Mutating a minibinder against a phosphoribosyltransferase domain

The binder covers a largely helical surface of a phosphoribosyltransferase domain-containing protein from Endozoicomonadaceae. A stripe of nonpolar side chains runs along this surface, bordered by charged residues and loops. All structures and outcomes here are computed, and none comes from an experiment.

Target sequence: MNHIIQNIKYGQHLELIQPVARPLIEVLRSHYSERSWPEVIIPIPLHKKKIRVRGFNQSLLLAKAIIRMLPKDIPCSLRPGIVTKHRNTLPQQSLPARARHKNIQGAFTVEKNIGYKHVAIIDDVVTTAETANEASRELKRNGIEQVDIWCLARTP

Starting binder, an 80-residue minibinder: MLDELLEEIEKKMKKYSDSLDPAEYISIIRLAYYVFNFLTGKEDSAISEEEFEELLENNSPEEAVKIFVKKFKEEYKRRQ

Co-folded model of the target and the binder:
């Protein structure tokens, strides 16, 4: 019963997000009109604090809406779980500059041998540039050649 | 077309208002706010983040959607 109820709510969330995602499709198509699309879209793992406030993973839902609405001839897929967060980090502002680098280093785990060369990380709202850059660095350490960042909110 | 998207969001939020809990409802409104803010640019934002949070704090989720849509349409048209 619970997973049937969750599937119904999930479908409702996608319908609600679809009109929000629609204008982003045109932005993406324009950006990639003369560039290669990423092979896969990877949502940033949602922090537990955001889940408590929001009740669901908005980046994942946004990514699913985008993939559903992209033209079928665009070979871009959604792969949640390639990037996971495995270590608690201390607030960057509480640390001297030297410790800040070490604090965020290796905070993410990337699935090995995924075989992609060009990926996009999607994060819908309010992540720091340091977080997105660290996930990107970890992807590149694991053989990814190009990482695009799809982010709506600005970060310092 | 932004007017049409805002109207579609309001209609769908009302359609599902009884089946979503308030936290989920508010989270979708926040996502819509950030997308429209992105589309209009930071310097031309229709509603400041502080005004938006006050809107959510001071109103039911359903009423917040109505006010959000109205305010965004009015500010966007004013700046055209």
């Amino acid at each position: 019963m619970n997973h049937i109820i969750q599937n119904i709510k999930y479908g409702q969330h996608l319908e609600l997000i679809q009109p929000v995602a629609r204008p982003l499709i045109e932005v993406l198509r324009s950006h990639y009109s003369e560039r290669s699309w990423p092979e896969v879209i990877i949502p940033i793992p949602l922090h537990k604090k955001k889940i408590r406030v929001r009740g669901f993973n908005q980046s994942l839902l946004l990514a699913k809406a985008i993939i559903r609405m992209l033209p079928k001839d665009i070979p871009c897929s959604l792969r949640p779980g390639i990037v996971t967060k495995h270590r608690n980090t201390l607030p960057q502002q509480s640390l001297p500059a030297r410790a800040r680098h070490k604090n965020i280093q290796g905070a993410f785990t990337v699935e090995k041998n995924i075989g992609y060369k060009h990926v996009a990380i999607i994060d819908d709202v309010v992540t720091t540039a340091e977080t997105a850059n660290e996930a990107s660095r970890e992807l590149k350490r694991n053989g990814i050649e190009q990482v695009d960042i799809w982010c709506l909110a600005r970060t310092p | 077309m932004l007017d049409e998207l805002l109207e579609e969001i309001e209609k769908k939020m009302k359609k599902y208002s009884d089946s979503l809990d308030p936290a989920e409802y508010i989270s979708i409104i926040r996502l819509a706010y950030y997308v429209f803010n992105f589309l209009t640019g930071k310097e031309d934002s229709a509603i400041s983040e502080e005004e938006f949070e006050e809107l959510l704090e001071n109103n039911s989720p359903e009423e917040a959607v109505k006010i959000f849509v109205k305010k965004f349409k009015e500010e966007y048209k004013r700046r055209q």

Each round mutates the running best, initially this starting binder, and is judged against it.

Round 1 introduces Glu8Pro/Ser19Asp/Val35Ala, and predicted affinity worsens. Beforehand, binder Glu8 forms a salt bridge with target Arg22, Ser19 hydrogen-bonds to target Gln12, and Val35 rests against target Val20, Leu24 and Leu152. The variant cannot be placed reliably, so its contacts are unknown. Proline may disturb the first helix and alanine may underfill the nonpolar patch, but the effects cannot be separated. The starting binder is retained.

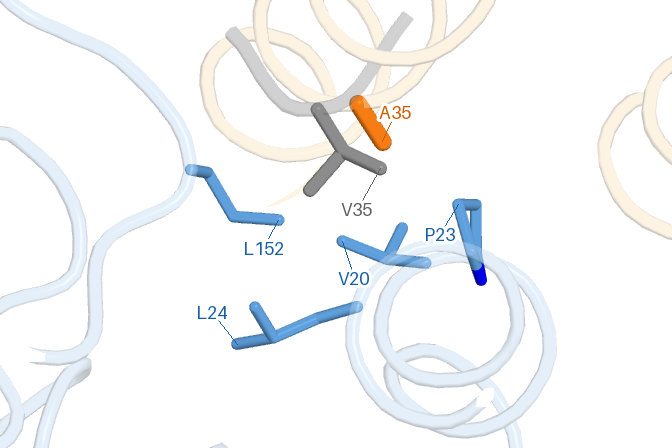
Val35Ala is shown beside target Val20, Pro23, Leu24 and Leu152, with the old side chain gray, the new one orange and target residues blue. Each close-up shows one of several predicted models, with close polar atoms joined by dashes; the discussion ignores those that don't recur across predictions.

In round 2, Ile9Phe strengthens the predicted interaction and becomes the running best. In the first helix, isoleucine touches target Pro19 and Val20, whereas phenylalanine touches only Val20. Elsewhere, binder Phe36 gains contact with that same valine and Ile28 with target His13, while Ser19 loses its hydrogen bond. The larger ring may help by adjusting how both helices sit on the nonpolar stripe.

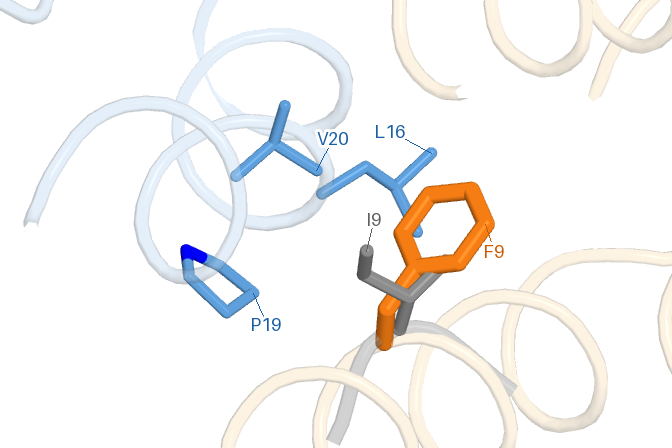
Ile9Phe is shown with target Leu16, Pro19 and Val20.

For round 3, the model estimates that Glu8Gln/Phe36Ile boosts binding, and both mutations are carried forward. Glutamine stays against target Pro19 but gives up the salt bridge to Arg22, which therefore seems dispensable from this position. In the second helix, isoleucine preserves the contact with target Val20. Binder Leu39 gains target Leu24, while Val35 loses some packing. These exchanges do not clearly explain the gain.

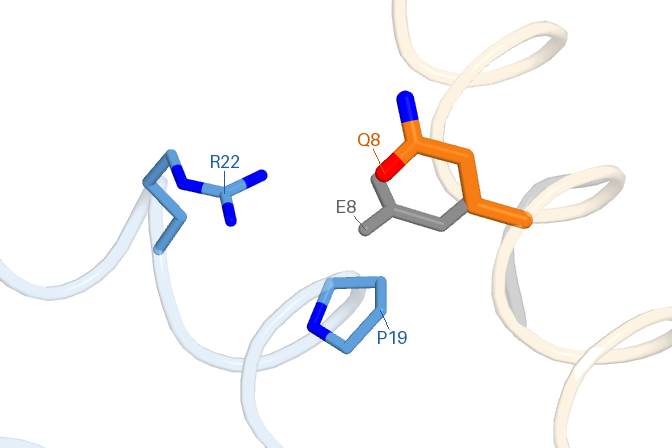
Glu8Gln is shown with target Pro19 and Arg22.

Round 4 brings Leu5Asp/Lys42Asn/Glu49His, and computed affinity improves, giving a new running best. Binder Leu5 lies against target Pro19 and Pro23; aspartate keeps Pro23 and forms a salt bridge with Arg22. In a binder loop, Lys42 only grazes the target, whereas asparagine hydrogen-bonds to the backbone of target Leu152. Position 49, in the third helix, has no stable contact before or after. Either new polar interaction could contribute.

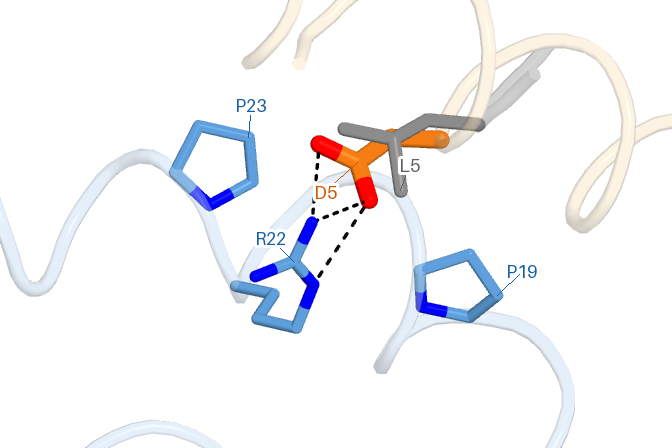
Leu5Asp is shown with target Pro19, Arg22 and Pro23.

In round 5, Asp5Tyr/Phe38Ile greatly weakens the modelled interaction and is discarded. Tyrosine lies across target Pro19, Arg22 and Pro23 but cannot supply a salt bridge. Binder Phe38 spans target Leu24, Val27 and Leu152, while the smaller isoleucine reaches only Leu152. Binder Asn42 also loses its hydrogen bond. Lost charge pairing and thinner nonpolar coverage are both plausible causes.

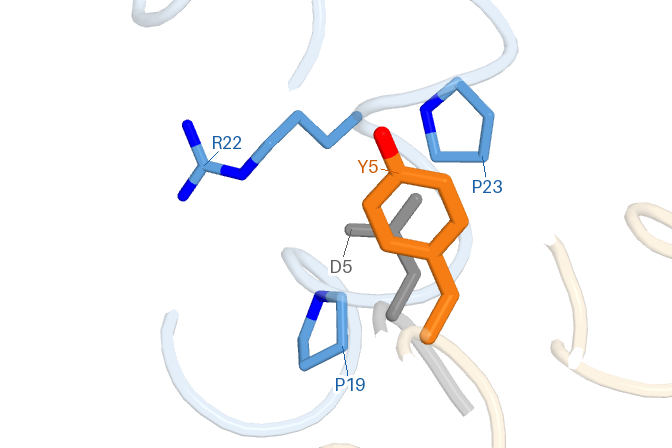
Asp5Tyr is shown with target Pro19, Arg22 and Pro23.

The model estimates that round 6, Ala23Arg/Glu24Leu, sharply diminishes binding, so the running best stands. Binder position 23 only brushes the target with either side chain. Glu24, early in the second helix, forms a salt bridge with target Lys9 and a hydrogen bond with His13. Leucine still packs there but can make neither bond, suggesting that this site needs a polar partner.

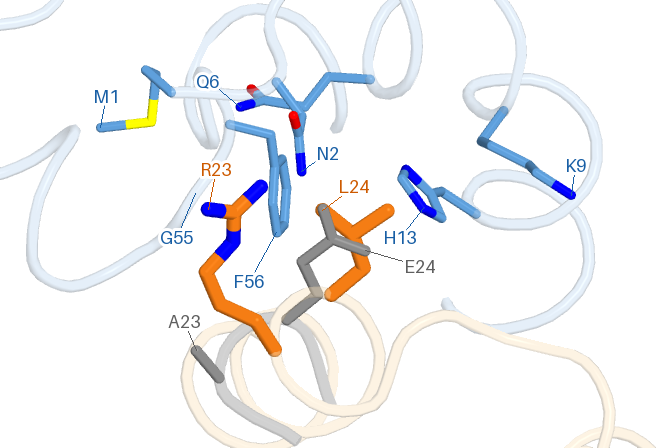
Glu24Leu/Ala23Arg is shown with target residues including Lys9, His13, Gly55 and Phe56.

Round 7 introduces Tyr16Thr/Ser27Phe/Arg30Tyr, and predicted affinity falls steeply, so none is kept. Binder Tyr16 lies along target Gln12, Glu15 and Leu16 and hydrogen-bonds to Glu15. Ser27 hydrogen-bonds to the backbone of target Arg54, while Arg30 scarcely reaches target Gln58. No dependable bound structure emerges. Threonine may be too short to replace tyrosine, and phenylalanine may crowd the target loop.

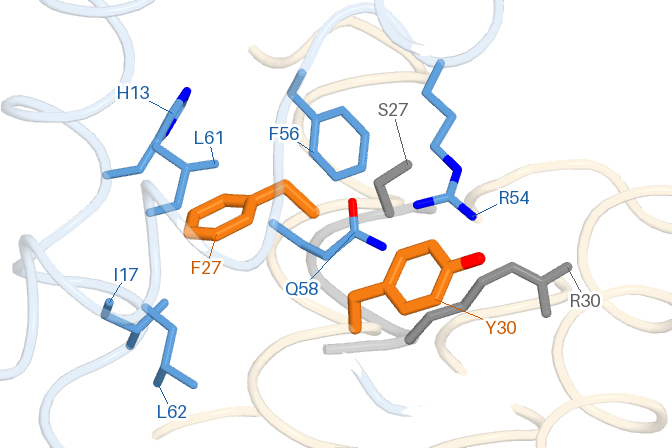
Ser27Phe/Arg30Tyr is shown with target residues including Arg54, Phe56 and Gln58.

In round 8, Glu24Ile/Ser27Tyr weakens the computed interaction severely and is set aside. Isoleucine still touches target His13 and Phe56 but loses the glutamate's polar bonds. Tyrosine hydrogen-bonds to the backbone of target Gln58 in place of Arg54, and binder Ile28 loses His13 and Phe56. Together with the previous two rounds, this suggests that the region suits an acid at 24 and a small polar residue at 27.

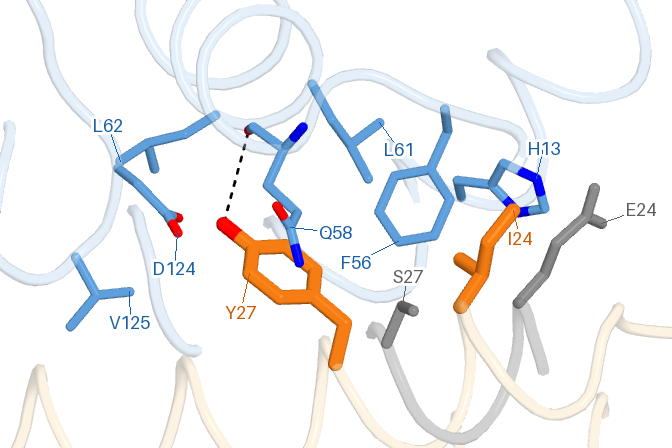
Ser27Tyr/Glu24Ile is shown with target residues including His13, Phe56 and Gln58.

For round 9, the model estimates that Leu20Tyr/Arg30Ser/Tyr34Leu greatly reduces binding, leaving the running best unchanged. Beforehand, the binder's loop residue Leu20 touches target Gln12, Arg30 grazes target Gln58, and Tyr34 rests on target Val125. The variant has no trustworthy placement, and these modest contacts do not explain so large a loss.

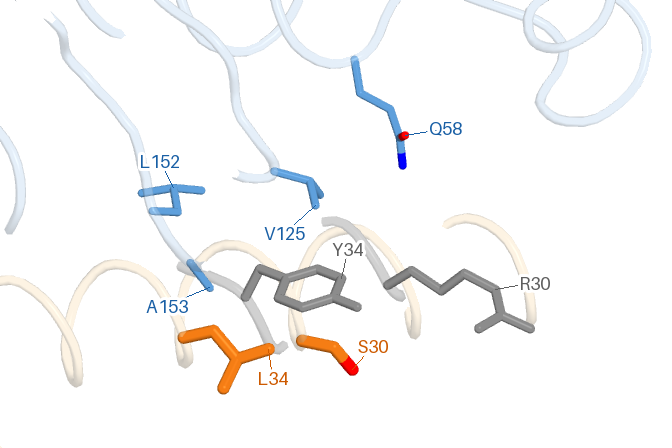
Tyr34Leu/Arg30Ser is shown with the variant laid onto the earlier design's pose, near target Gln58, Val125, Leu152 and Ala153.

Round 10 tests Leu31Ala/Ala32Pro, and expected affinity worsens markedly, so the pair is dropped. Binder Leu31, midway along the second helix, sits among target Ile17, Gln58, Leu61 and Asp124; alanine hardly reaches even Ile17. Proline packs against target Val20, which Ala32 only brushes, but the binder shifts and its Tyr16 loses the hydrogen bond to target Glu15. An emptied pocket and a strained helix could each contribute.

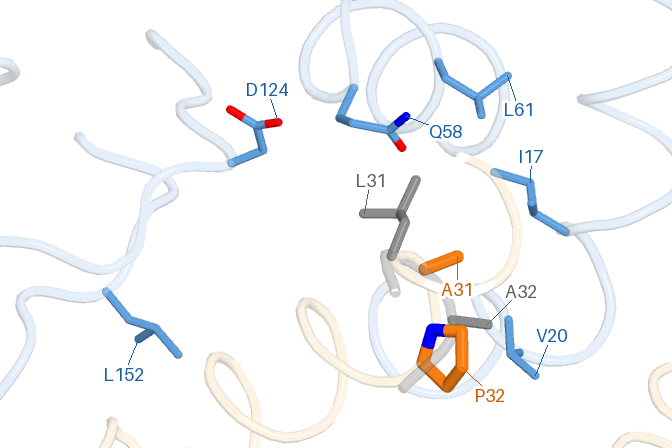
Leu31Ala/Ala32Pro is shown with target residues including Ile17, Val20, Gln58, Leu61 and Asp124.

In round 11, Asp5Val/Gln8Phe/Met13Val greatly weakens the predicted interaction and is not retained. Binder Val5 touches target Val20 but forfeits the Arg22 salt bridge, and Phe8 contacts target Pro19 as glutamine does. Binder Met13 packs against target Leu16, which the shorter valine scarcely reaches. The first helix appears to benefit from charge and reach more than from added hydrophobicity.

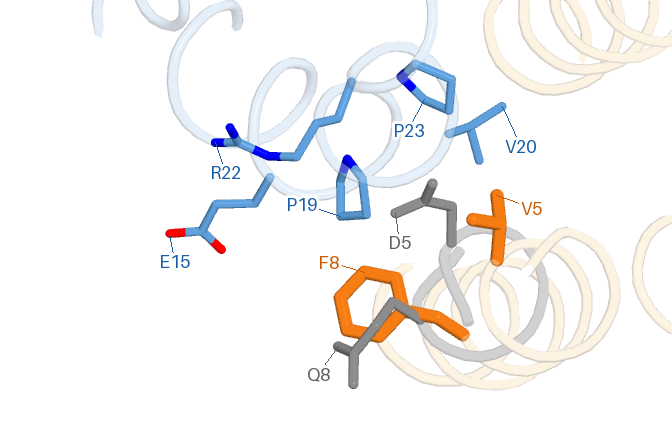
Asp5Val/Gln8Phe is shown with target Glu15, Pro19, Val20, Arg22 and Pro23.

The model estimates that round 12, Lys15Ile/Phe38Tyr, leaves binding about the same, and the running best stays. Isoleucine abandons the salt bridge from binder Lys15 to target Glu15, while tyrosine covers target Leu24, Val27 and Leu152 just as phenylalanine does. Unless the effects cancel, that salt bridge matters little and either aromatic ring serves.

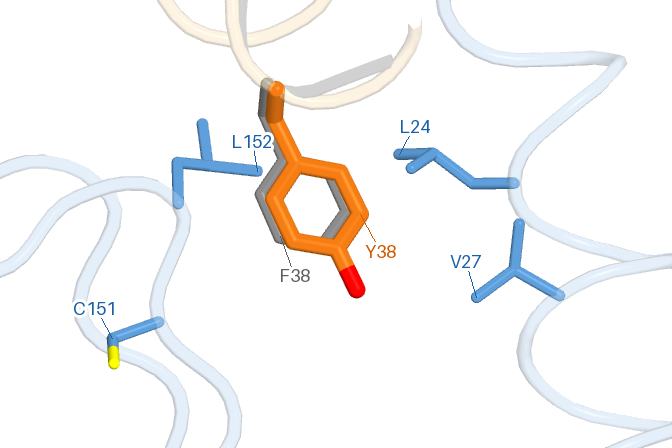
Phe38Tyr is shown with target Leu24, Val27, Cys151 and Leu152.

Round 13 introduces Leu31His alone, and predicted affinity drops sharply, so leucine is kept. Histidine hydrogen-bonds to target His13 and Asp124 and still touches Ile17 and Gln58, but exchanges Leu61 for Leu62. Binder Ser27 also loses its bond to target Arg54. The new hydrogen bonds probably cannot repay the cost of burying a polar ring where leucine fits.

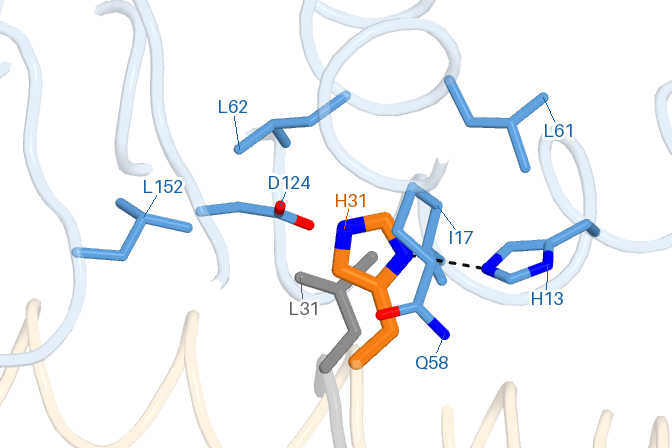
Leu31His is shown with target residues including His13, Ile17, Gln58, Leu61 and Asp124.

In round 14, Lys12Leu leaves the modelled interaction essentially unchanged and is not adopted. Both side chains lie against target Glu15 and Pro19, suggesting that this first-helix position contributes through its carbon chain rather than its charge.

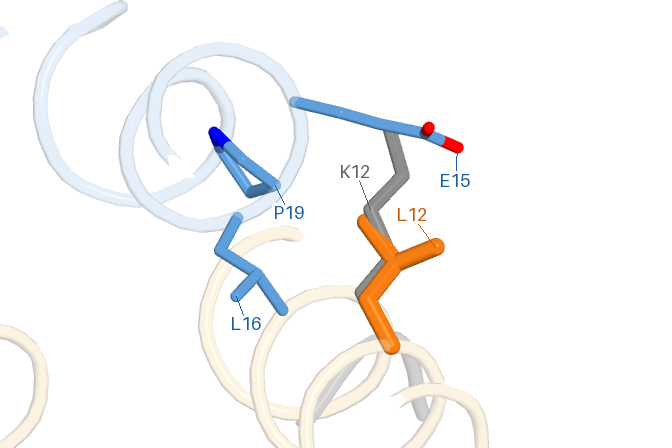
Lys12Leu is shown with target Glu15, Leu16 and Pro19.

For round 15, the model estimates that Leu31Gly/Leu39Ile greatly diminishes binding, and the running best stands. Binder Leu31 fills the pocket by target Ile17, and Leu39 touches target Pro23 and Leu24. The variant yields no reliable complex. Glycine removes the pocket-filling side chain and favors helices poorly, making it the likelier cause, although isoleucine is not tested separately.

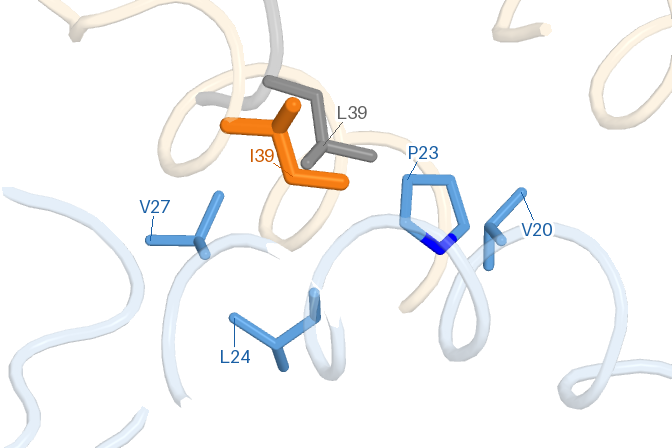
Leu39Ile is shown with target Val20, Pro23, Leu24 and Val27.

Round 16 brings Tyr34Asn/Leu39Val, and computed affinity improves, so both are kept. Binder position 34 moves its contact from target Val125 to Leu152. Valine retains target Pro23 and Leu24 and adds Val27, while binder Leu2 and Phe9 gain target Pro23 and Pro19, respectively. The smaller side chains may let the helices settle more closely, although neither can be credited alone.

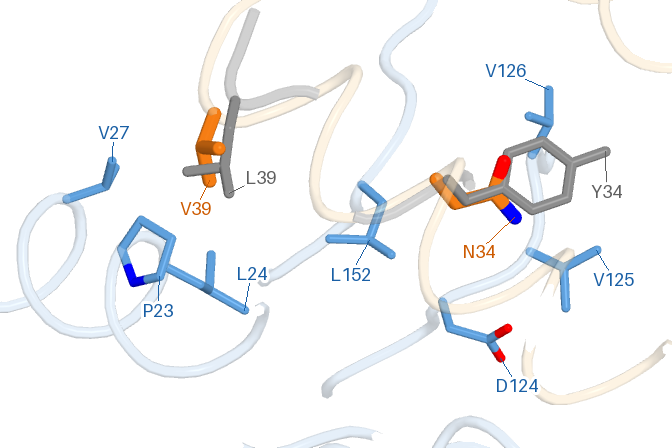
Leu39Val/Tyr34Asn is shown with target residues including Pro23, Leu24, Val27, Val125 and Leu152.

This design is the best overall, carrying Leu5Asp/Glu8Gln/Ile9Phe/Tyr34Asn/Phe36Ile/Leu39Val/Lys42Asn/Glu49His. It is predicted to bind far better than the starting binder, with a confidently modelled interface. In it, binder His49 touches target Val126, and Asn42 no longer shows its hydrogen bond.

Final binder: MLDEDLEQFEKKMKKYSDSLDPAEYISIIRLAYNVINFVTGNEDSAISHEEFEELLENNSPEEAVKIFVKKFKEEYKRRQ

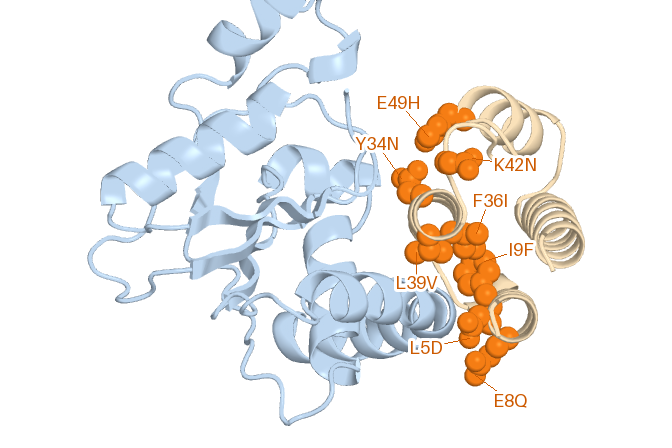
The final complex is shown with the target pale blue, the binder pale orange and side chains that differ from the start as orange spheres.

The predictions favor a binder that covers the target's nonpolar stripe closely and pairs selected charges at its edges. The clearest evidence, from single mutations, supports binder Leu31 against target Ile17 and Phe9 against target Val20. Combined mutations suggest an aromatic ring at binder position 38 over target Leu24 and Leu152, compact nonpolar residues at 35, 36 and 39, and the longer Met13 and Tyr16 along target Leu16. At the edges, they favor binder Asp5 opposite target Arg22, Glu24 opposite target Lys9 and His13, and a small hydrogen-bonding Ser27 beside the backbone of target Arg54. Binder positions 12 and 15 appear tolerant. The predictions argue against a polar or very small residue at 31 and, less directly, against nonpolar replacements for Asp5 or Glu24, bulky rings at 27, and proline within the contacting helices.